Our target is a YybH family protein from Actinomycetes.

Here is its sequence: MSGVTDPATLPGVFADAFNSGDPAAVERLFEPGAVFVTEPGHLVSGAGRRQATGDFLRLGVPIAITLRHSYVSDDIALLIGDFVIAGTGPGGDPVHIEGTATDVARRGADGCWRYVIDNPPGTDR

And here is the starting nanobody, numbered sequentially along the chain: DVQLQASGGGSVQAGGSLRLSCVASQNISIIWSMGWYRQVPGSQRERVALIPGDVTDLAGSVEGRFTISRDNAKNSIYLQMNNLKPEDSAVYYCRAYNGKAYWGQGTQVTVSS

Predicted structure:
């Protein structure tokens, strides 16, 4: 699969990768230096981000994302999307996590857009 | 909704140790992030330690002295506090974030010189 050339499609491509359960597919959508906001006011990067993302993948519960807005300036995009992670998780526990993410993507030299800030808490306090 | 019950506070002399426990009302393996905050009167709550998934992160002021851990079988997280100092005195709160913040009641830690 070629990279993402329209930043407005990135959340859908992410959802597909996430739902495939393939960590490599998910990680290709992030810059190596990308950060993940684990809760309001706190972020992780590098190996910590990869582990945090992997923890969500290991839930085995699908994500659905509806893009609300895409704002693009040059090589920077602000992507606002509503997400739901819902289903049956490990041990049969019900999972329901939802919110409105405010993510940032950047177009690289190869013309492909990747996440640089993954912020599922959005504007939560 | 996630309900949190914190325990393990108390009084100790400087250099001592305490272990805080926090029990959640739902399976912690599916909770986004859990952790410990503390507050002294007149100040905002400050982050002490987080355990989002299997990743741990400690505030610089407690790194090397405190350890956060989880036990999924008991739906619990723990804060092991070693080499306690008077400036560690505070009310400690357990917090879960799972699309929304949930707070436990505080447990007082008092460290005397």
């Amino acid at each position: 699969m070629s990279g993402v050339t329209d930043p407005a499609t990135l959340p859908g491509v992410f959802a597909d990768a996430f739902n495939s359960g393939d960590p490599a597919a998910v990680e290709r959508l992030f810059e190596p230096g990308a950060v993940f906001v684990t809760e309001p006011g706190h972020l992780v990067s590098g190996a910590g981000r990869r582990q945090a993302t992997g923890d969500f993948l290991r839930l085995g519960v699908p994500i659905a994302i509806t893009l609300r807005h895409s704002y693009v300036s040059d090589d920077i995009a602000l992507l606002i999307g509503d997400f739901v992670i819902a289903g049956t998780g490990p041990g049969g526990d019900p999972v329901h996590i939802e919110g409105t993410a405010t993510d940032v993507a950047r177009r690289g030299a190869d013309g492909c857009w990747r996440y640089v800030i993954d912020n599922p808490p959005g504007t939560d306090r | 909704d996630v309900q949190l019950q914190a325990s393990g506070g108390g009084s100790v002399q400087a250099g001592g140790s305490l272990r805080l426990s926090c029990v959640a009302s739902q399976n912690i393996s599916i909770i986004w992030s859990m952790g410990w905050y503390r507050q002294v009167p007149g100040s905002q709550r400050e982050r002490v330690a987080l355990i989002p998934g299997d990743v741990t992160d400690l505030a610089g002021s407690v790194e090397g002295r405190f350890t956060i851990s989880r036990d999924n079988a008991k739906n619990s997280i723990y804060l092991q506090m070693n080499n306690l100092k008077p400036e560690d005195s505070a009310v400690y709160y357990c917090r879960a974030y799972n699309g929304k913040a949930y707070w436990g009641q505080g447990t007082q830690v008092t460290v005397s010189s």

Every structure and binding outcome you'll meet here is computed rather than measured.

We begin with D54V and R95S, and my one-word summary of the prediction is: worse. In the starting design, our reference, CDR3's Arg95 forms a salt bridge with the target's Glu39. CDR2's Asp54 makes a backbone hydrogen bond to the target's Asp55, despite their like charges. The variant has no reliable pose, so I can only infer that losing the salt bridge outweighs any relief from repulsion.

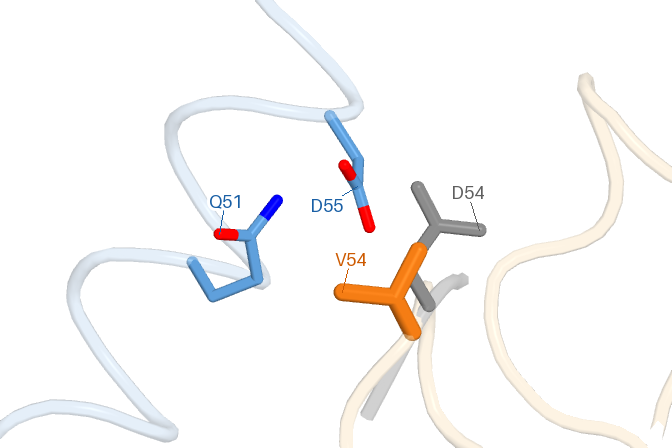
D54V near the target's Gln51 and Asp55, with the old side chain gray, the new one orange and target residues blue. Here and below, any dashes link polar atoms that lie close in one sampled model; only those that persist from model to model count as bonds in the text.

Next we model P52S with N98L, and the verdict is beneficial. In CDR2, Ser52 keeps proline's contact with the target's Thr38 and adds a hydrogen bond through its hydroxyl. In CDR3, Leu98 rests against the target's Ile97, which asparagine only grazed. The binder's Trp32 gains contacts too, while its Asn27 loses a hydrogen bond. Either edit could be responsible, and both enter the reference.

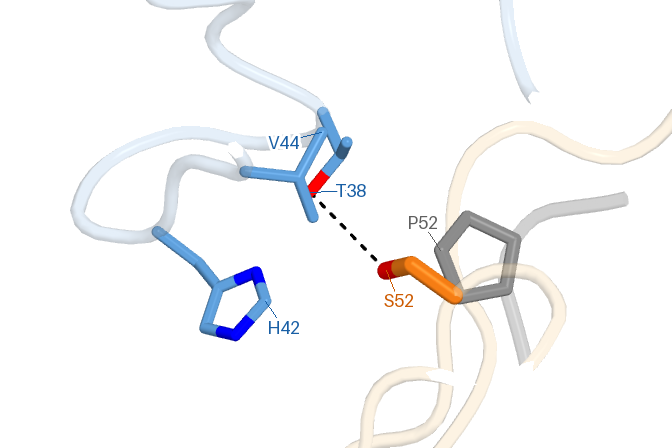
P52S beside the target's Thr38, His42 and Val44.

Against that new baseline, S33K with D57S sharply lowers predicted affinity. CDR1's Ser33 was tucked against the target's Thr38 and Glu39, hydrogen bonding to the latter, while CDR2's Asp57 leaned on the target's His42. Lysine sounds attractive beside a glutamate, but no dependable pose emerges, perhaps because it is too long for the space.

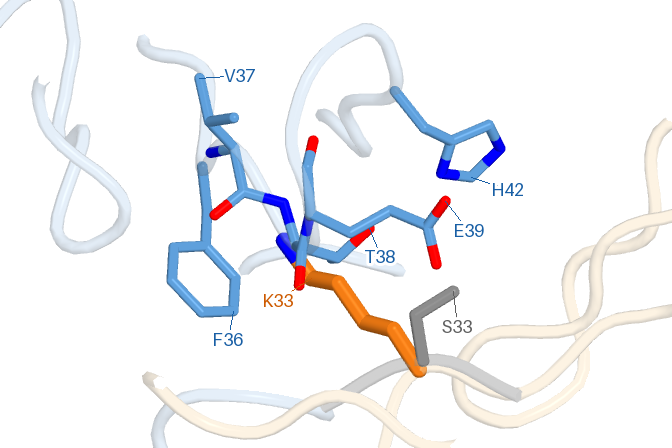
S33K laid onto the reference pose, with the target's Phe36, Val37, Thr38, Glu39 and His42.

For L50I with D57N, the computed outcome is a wash. These are conservative CDR2 edits: Ile50 covers the target's Glu39 and His42 as leucine did, and Asn57 still meets His42. The framework's Arg47 loses its salt bridge to Glu39 and a hydrogen bond to the target's backbone, at no apparent net cost. We keep the reference.

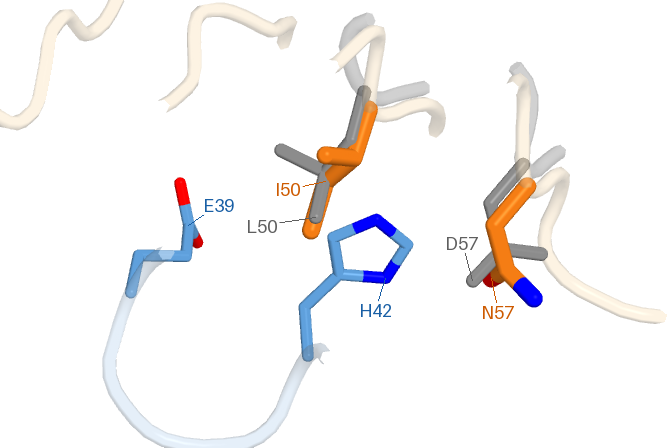
L50I and D57N with the target's Glu39 and His42.

If the binder takes on S33N and Y97S, its engagement will likely be badly impaired. In CDR3, Tyr97 spreads across the target's Glu39, Pro40, Pro121 and Asp124, hydrogen bonding to that aspartate. Serine cannot span such a surface, and asparagine may crowd the spot where the binder's Ser33 meets Glu39. With no credible pose, these remain inferences.

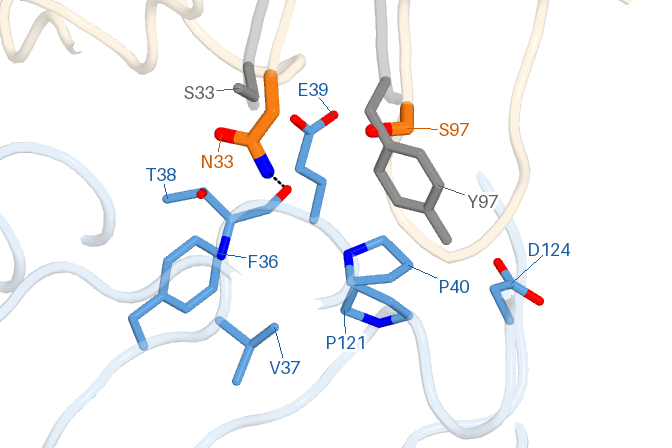
Y97S and S33N among the target's Phe36, Val37, Thr38, Glu39, Pro40, Pro121 and Asp124.

Now S33K with L50R, and I'd sum up the prediction as much worse. The binder's Ser33 and Leu50 both touch the target's Glu39, which already pairs with binder arginines. The model cannot place this variant with confidence, and I suspect there is no room for more long, positive side chains.

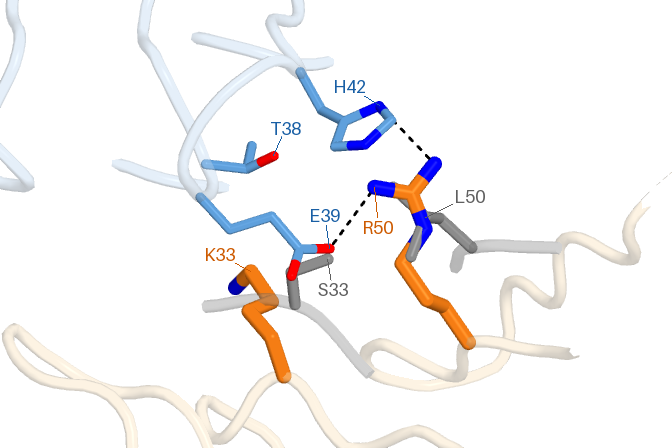
L50R and S33K around the target's Thr38, Glu39 and His42.

We model S33P with L98I, and the verdict is strongly detrimental, again without a trustworthy pose. Proline removes the hydroxyl that the binder's Ser33 offers the target's Glu39, and it constrains the backbone. Isoleucine branches earlier than leucine and may fit the target's Ile97 differently. Every replacement of Ser33 so far has fared badly, though always alongside another edit.

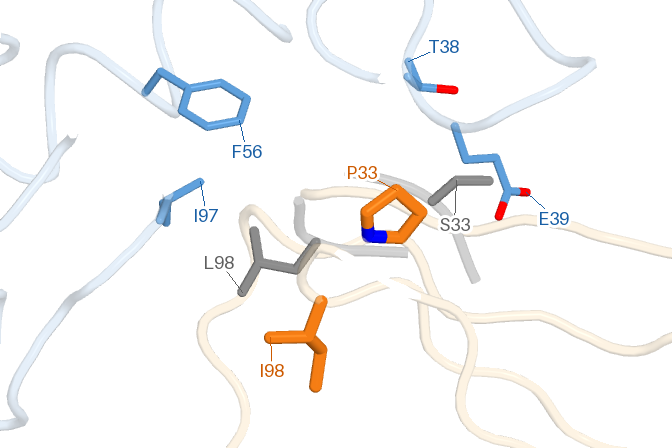
S33P and L98I with the target's Thr38, Glu39, Phe56 and Ile97.

Relative to the reference, L50S with D57L lowers predicted affinity. The binder's Ser50 trades leucine's packing against the target's Glu39 and His42 for a hydrogen bond to His42. That histidine also bonds to the binder's Ser52 and touches the new Leu57, while the binder's Trp32 leaves the target's Pro121. Extra hydrogen bonds apparently don't repay the lost nonpolar contact.

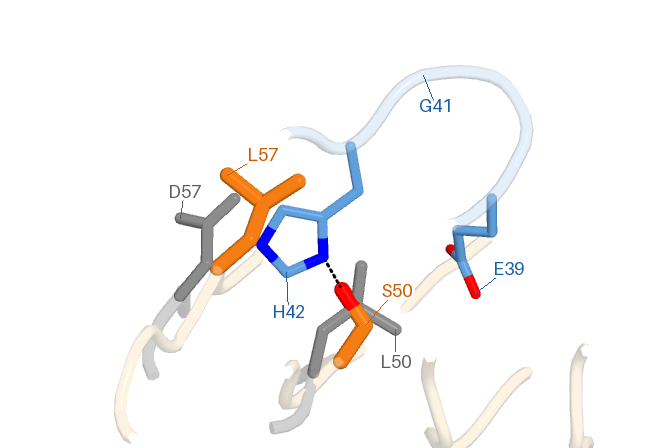
L50S and D57L near the target's Glu39, Gly41 and His42.

For L98N with K100R, both in CDR3, the predicted outcome is a loss. Asn98 still reaches the target's Ile97, but a polar amide is probably a poorer partner for it than leucine. Lys100 only brushed the target's Asp124, and arginine finds no lasting contact. The binder's Val55 newly meets the target's Gly48, yet the reference stands.

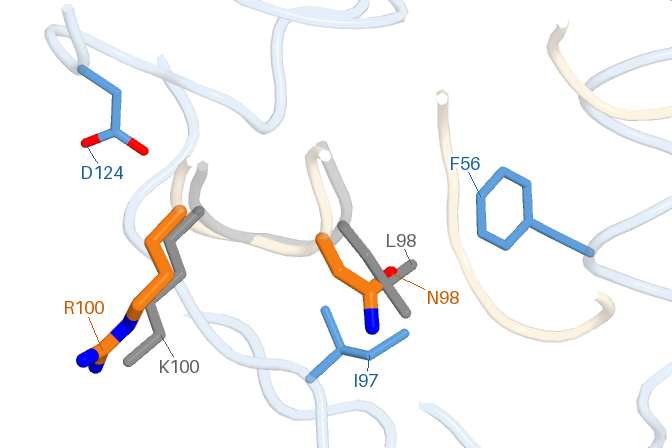
L98N and K100R with the target's Phe56, Ile97 and Asp124.

Give the binder I30R and I31V in CDR1, and its engagement will likely be enhanced. Ile30 lay against the target's Leu59, whereas Arg30 hydrogen bonds to the target's Gln51 and forms a salt bridge with its Asp55. Ile31 had no stable partner, but Val31 nestles against the target's Asp55, Phe56 and Leu59. The binder's Leu98 also reaches Phe56, as its Trp32 gives up contacts. This helix seems to welcome a positive charge beside a compact hydrophobe, and we carry both edits forward.

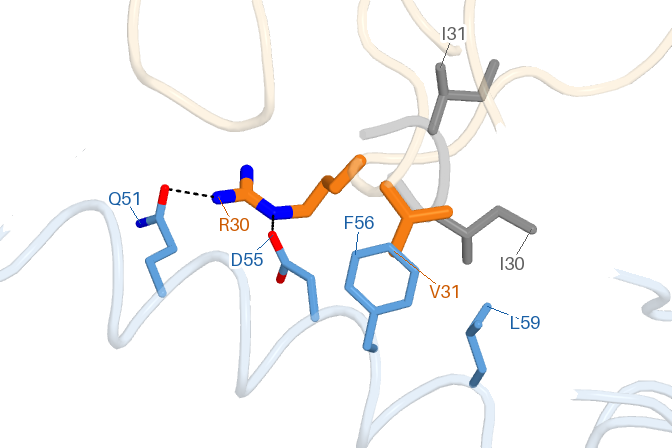
I30R and I31V against the target's Gln51, Asp55, Phe56 and Leu59.

Then come R30I and L98N, and the prediction, in a word, is worse. The binder's Ile30 touches the target's Asp55 but can make neither the salt bridge nor the hydrogen bond to Gln51. The binder's Asn98 lets go of the target's Phe56 and hardly reaches Ile97. Both losses plausibly contribute.

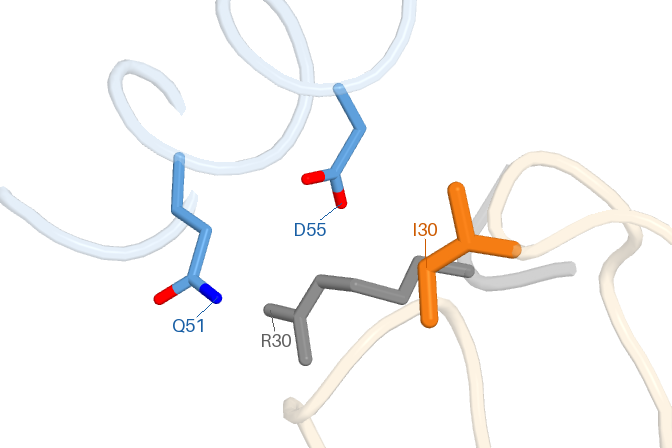
R30I beside the target's Gln51 and Asp55.

We model V31I with L98T, and the verdict is severely detrimental. The binder's Ile31 loses valine's hold on the target's Asp55, Phe56 and Leu59. The binder's Thr98, shorter and more polar than leucine, loses Phe56 and only skims Ile97. Both residues that covered this hydrophobic patch have come away, which may explain the size of the drop.

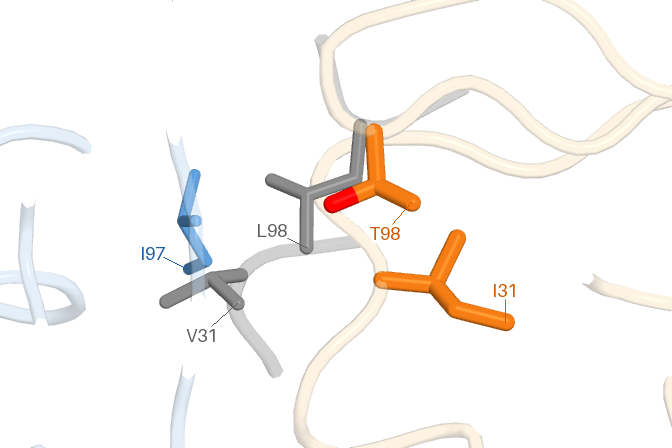
V31I and L98T, with the old binder laid onto the new pose, near the target's Ile97.

With the reference as baseline, V55D and L58Y in CDR2 raise predicted affinity. The binder's Asp55 keeps valine's contact with the target's Val44 and adds a hydrogen bond to His42, although the binder's Asp57 loses its own bond to that histidine. Binder position 58 has no steady partner as leucine or tyrosine. The aspartate offers the more visible explanation, but the edits aren't separated, and both join the reference.

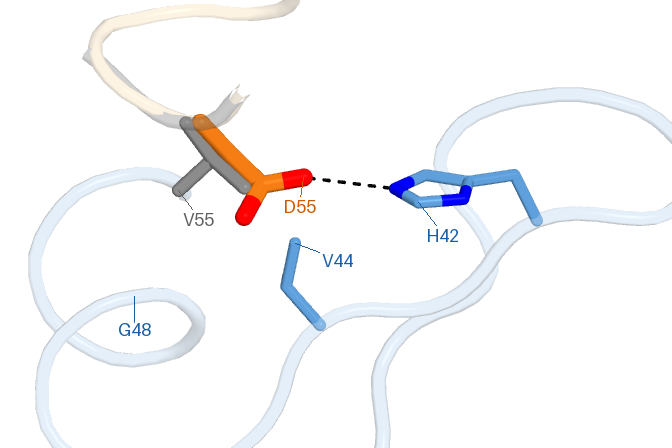
V55D with the target's His42, Val44 and Gly48.

For S52L with D54P, the computed outcome is a heavy loss. The binder's Leu52 moves from serine's place at the target's Thr38 to Glu39 and His42. The binder's Pro54 meets the target's Val44, giving up aspartate's hydrogen bond to Gln51. The framework suffers too: Tyr37 and Arg47 lose hydrogen bonds to the target's Glu39 and Gly41 backbone, respectively. Added bulk and rigidity seem to unseat CDR2 and its neighbors.

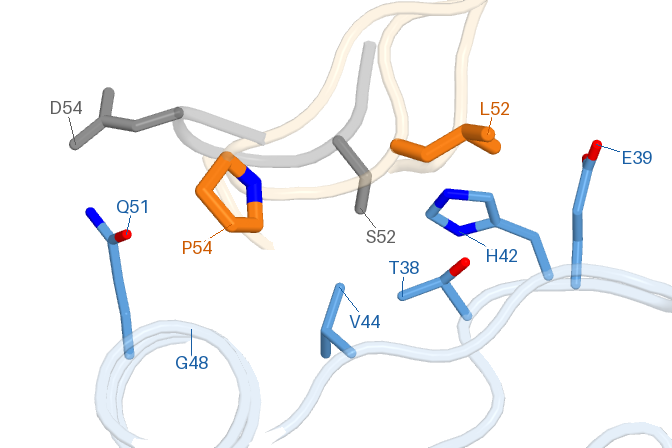
S52L and D54P among the target's Thr38, Glu39, His42, Val44, Gly48 and Gln51.

If the binder takes on D57Y and G99A, its engagement will likely be preserved. In CDR2, Tyr57 leans on the target's His42 as aspartate did. In CDR3, Ala99, like glycine, only grazes the target's Ile97, Glu98 and Asp124. Small contact changes elsewhere seem to cancel, and the reference stays.

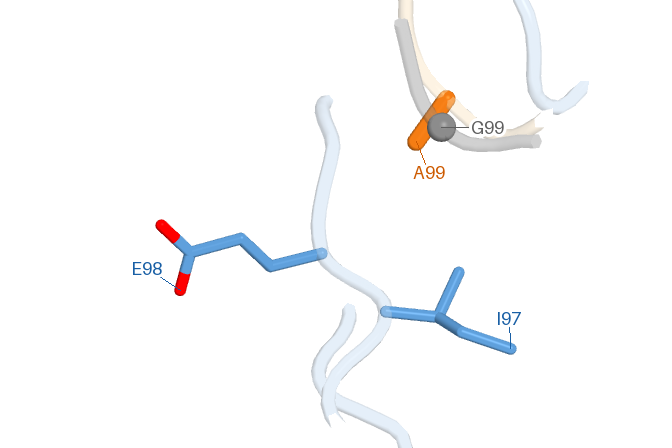
G99A near the target's Ile97 and Glu98.

My summary of the prediction for Y97V with G99D is: far worse. Valine has neither the broad ring that the binder's Tyr97 lays on the target's prolines nor its hydroxyl for Asp124. The binder's Asp99 would also bring negative charge near the target's Glu98 and Asp124. No convincing pose is available to test either idea.

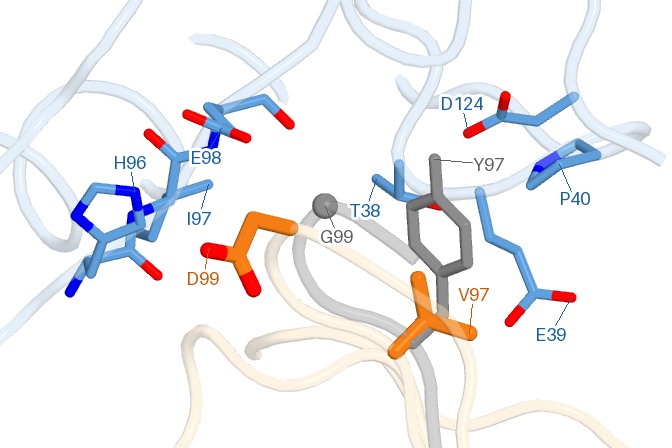
Y97V and G99D laid onto the reference pose, with the target's Thr38, Glu39, Pro40, His96, Ile97, Glu98 and Asp124.

We model V31I with D55V, and the verdict is detrimental. This time the binder's Ile31 keeps valine's contacts with the target's Asp55, Phe56 and Leu59, so isoleucine can fit here. The binder's Val55 still touches the target's Val44 but cannot hydrogen bond to His42, which looks like the likelier cost.

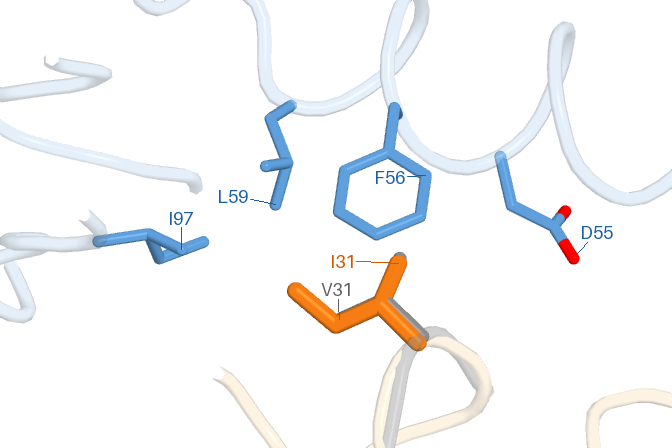
V31I against the target's Asp55, Phe56, Leu59 and Ile97.

Measured against the reference in the model, Y97I with G99N greatly lowers predicted affinity, and leaves the pose uncertain. The binder's Asn99 is uncharged, so repulsion from the target's acids cannot explain this step. I suspect isoleucine poorly replaces Tyr97's flat ring and its bond to the target's Asp124, though asparagine may also crowd the space glycine left.

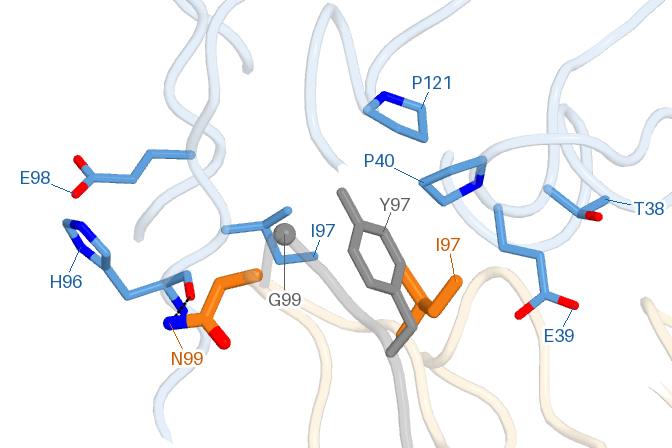
Y97I and G99N among the target's Thr38, Glu39, Pro40, His96, Ile97, Glu98 and Pro121.

For L50P with Y97F, the predicted outcome is a large loss. The binder's Phe97 keeps the ring contacts with the target's Glu39, Pro40 and Pro121, but has no hydroxyl for Asp124. The binder's Pro50 still touches the target's His42, and its Ser52 gains a hydrogen bond to Thr38, yet the framework's Tyr37 and Arg47 lose their bonds to Glu39. The missing hydroxyl, a backbone distorted by proline, or both could be responsible.

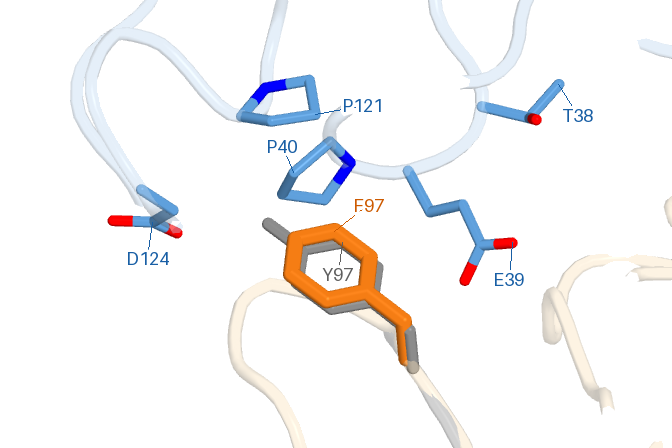
Y97F with the target's Thr38, Glu39, Pro40, Pro121 and Asp124.

That leaves our best design carrying I30R, I31V, P52S, V55D, L58Y and N98L, with a confidently modelled interface and far better predicted binding than the start.

Here is its sequence: DVQLQASGGGSVQAGGSLRLSCVASQNISRVWSMGWYRQVPGSQRERVALISGDDTDYAGSVEGRFTISRDNAKNSIYLQMNNLKPEDSAVYYCRAYLGKAYWGQGTQVTVSS

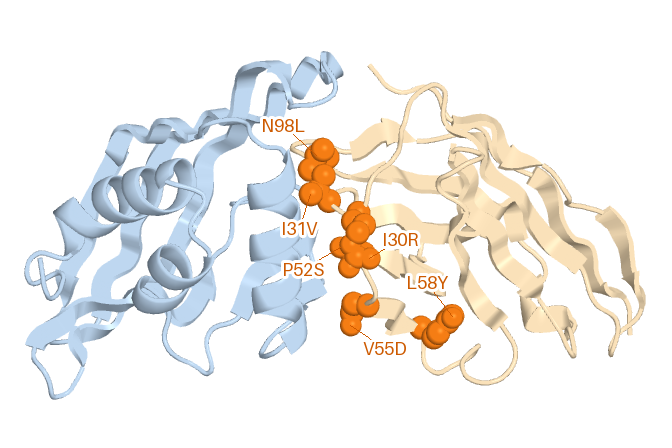
The final complex, with the target pale blue, the binder pale orange and the side chains that differ from the start as orange spheres.

So what does this target want? The predictions favor surrounding its Glu39 with hydrogen bonds from the binder's Ser33 and Tyr37 and salt bridges from Arg47 and Arg95. They favor tyrosine at binder position 97, with a ring for the target's Pro40 and Pro121 and a hydroxyl for Asp124.

Along the target's helix, they favor the binder's Arg30 for Gln51 and Asp55, and its Asp54 for Gln51. The target's Phe56, Leu59 and Ile97 suit nonpolar cover from the binder's Val31 and Leu98. In CDR2, they favor leucine or isoleucine at 50 and aspartate at 55 for the target's His42, with a small serine at 52 beside Thr38. Binder position 57 looks more tolerant.

Since edits came in pairs, individual blame is uncertain. Still, the predictions argue against enlarging the binder's Ser33, replacing Tyr97, making position 98 polar, putting proline at 50 or 54, or crowding Glu39 with more long, positive side chains.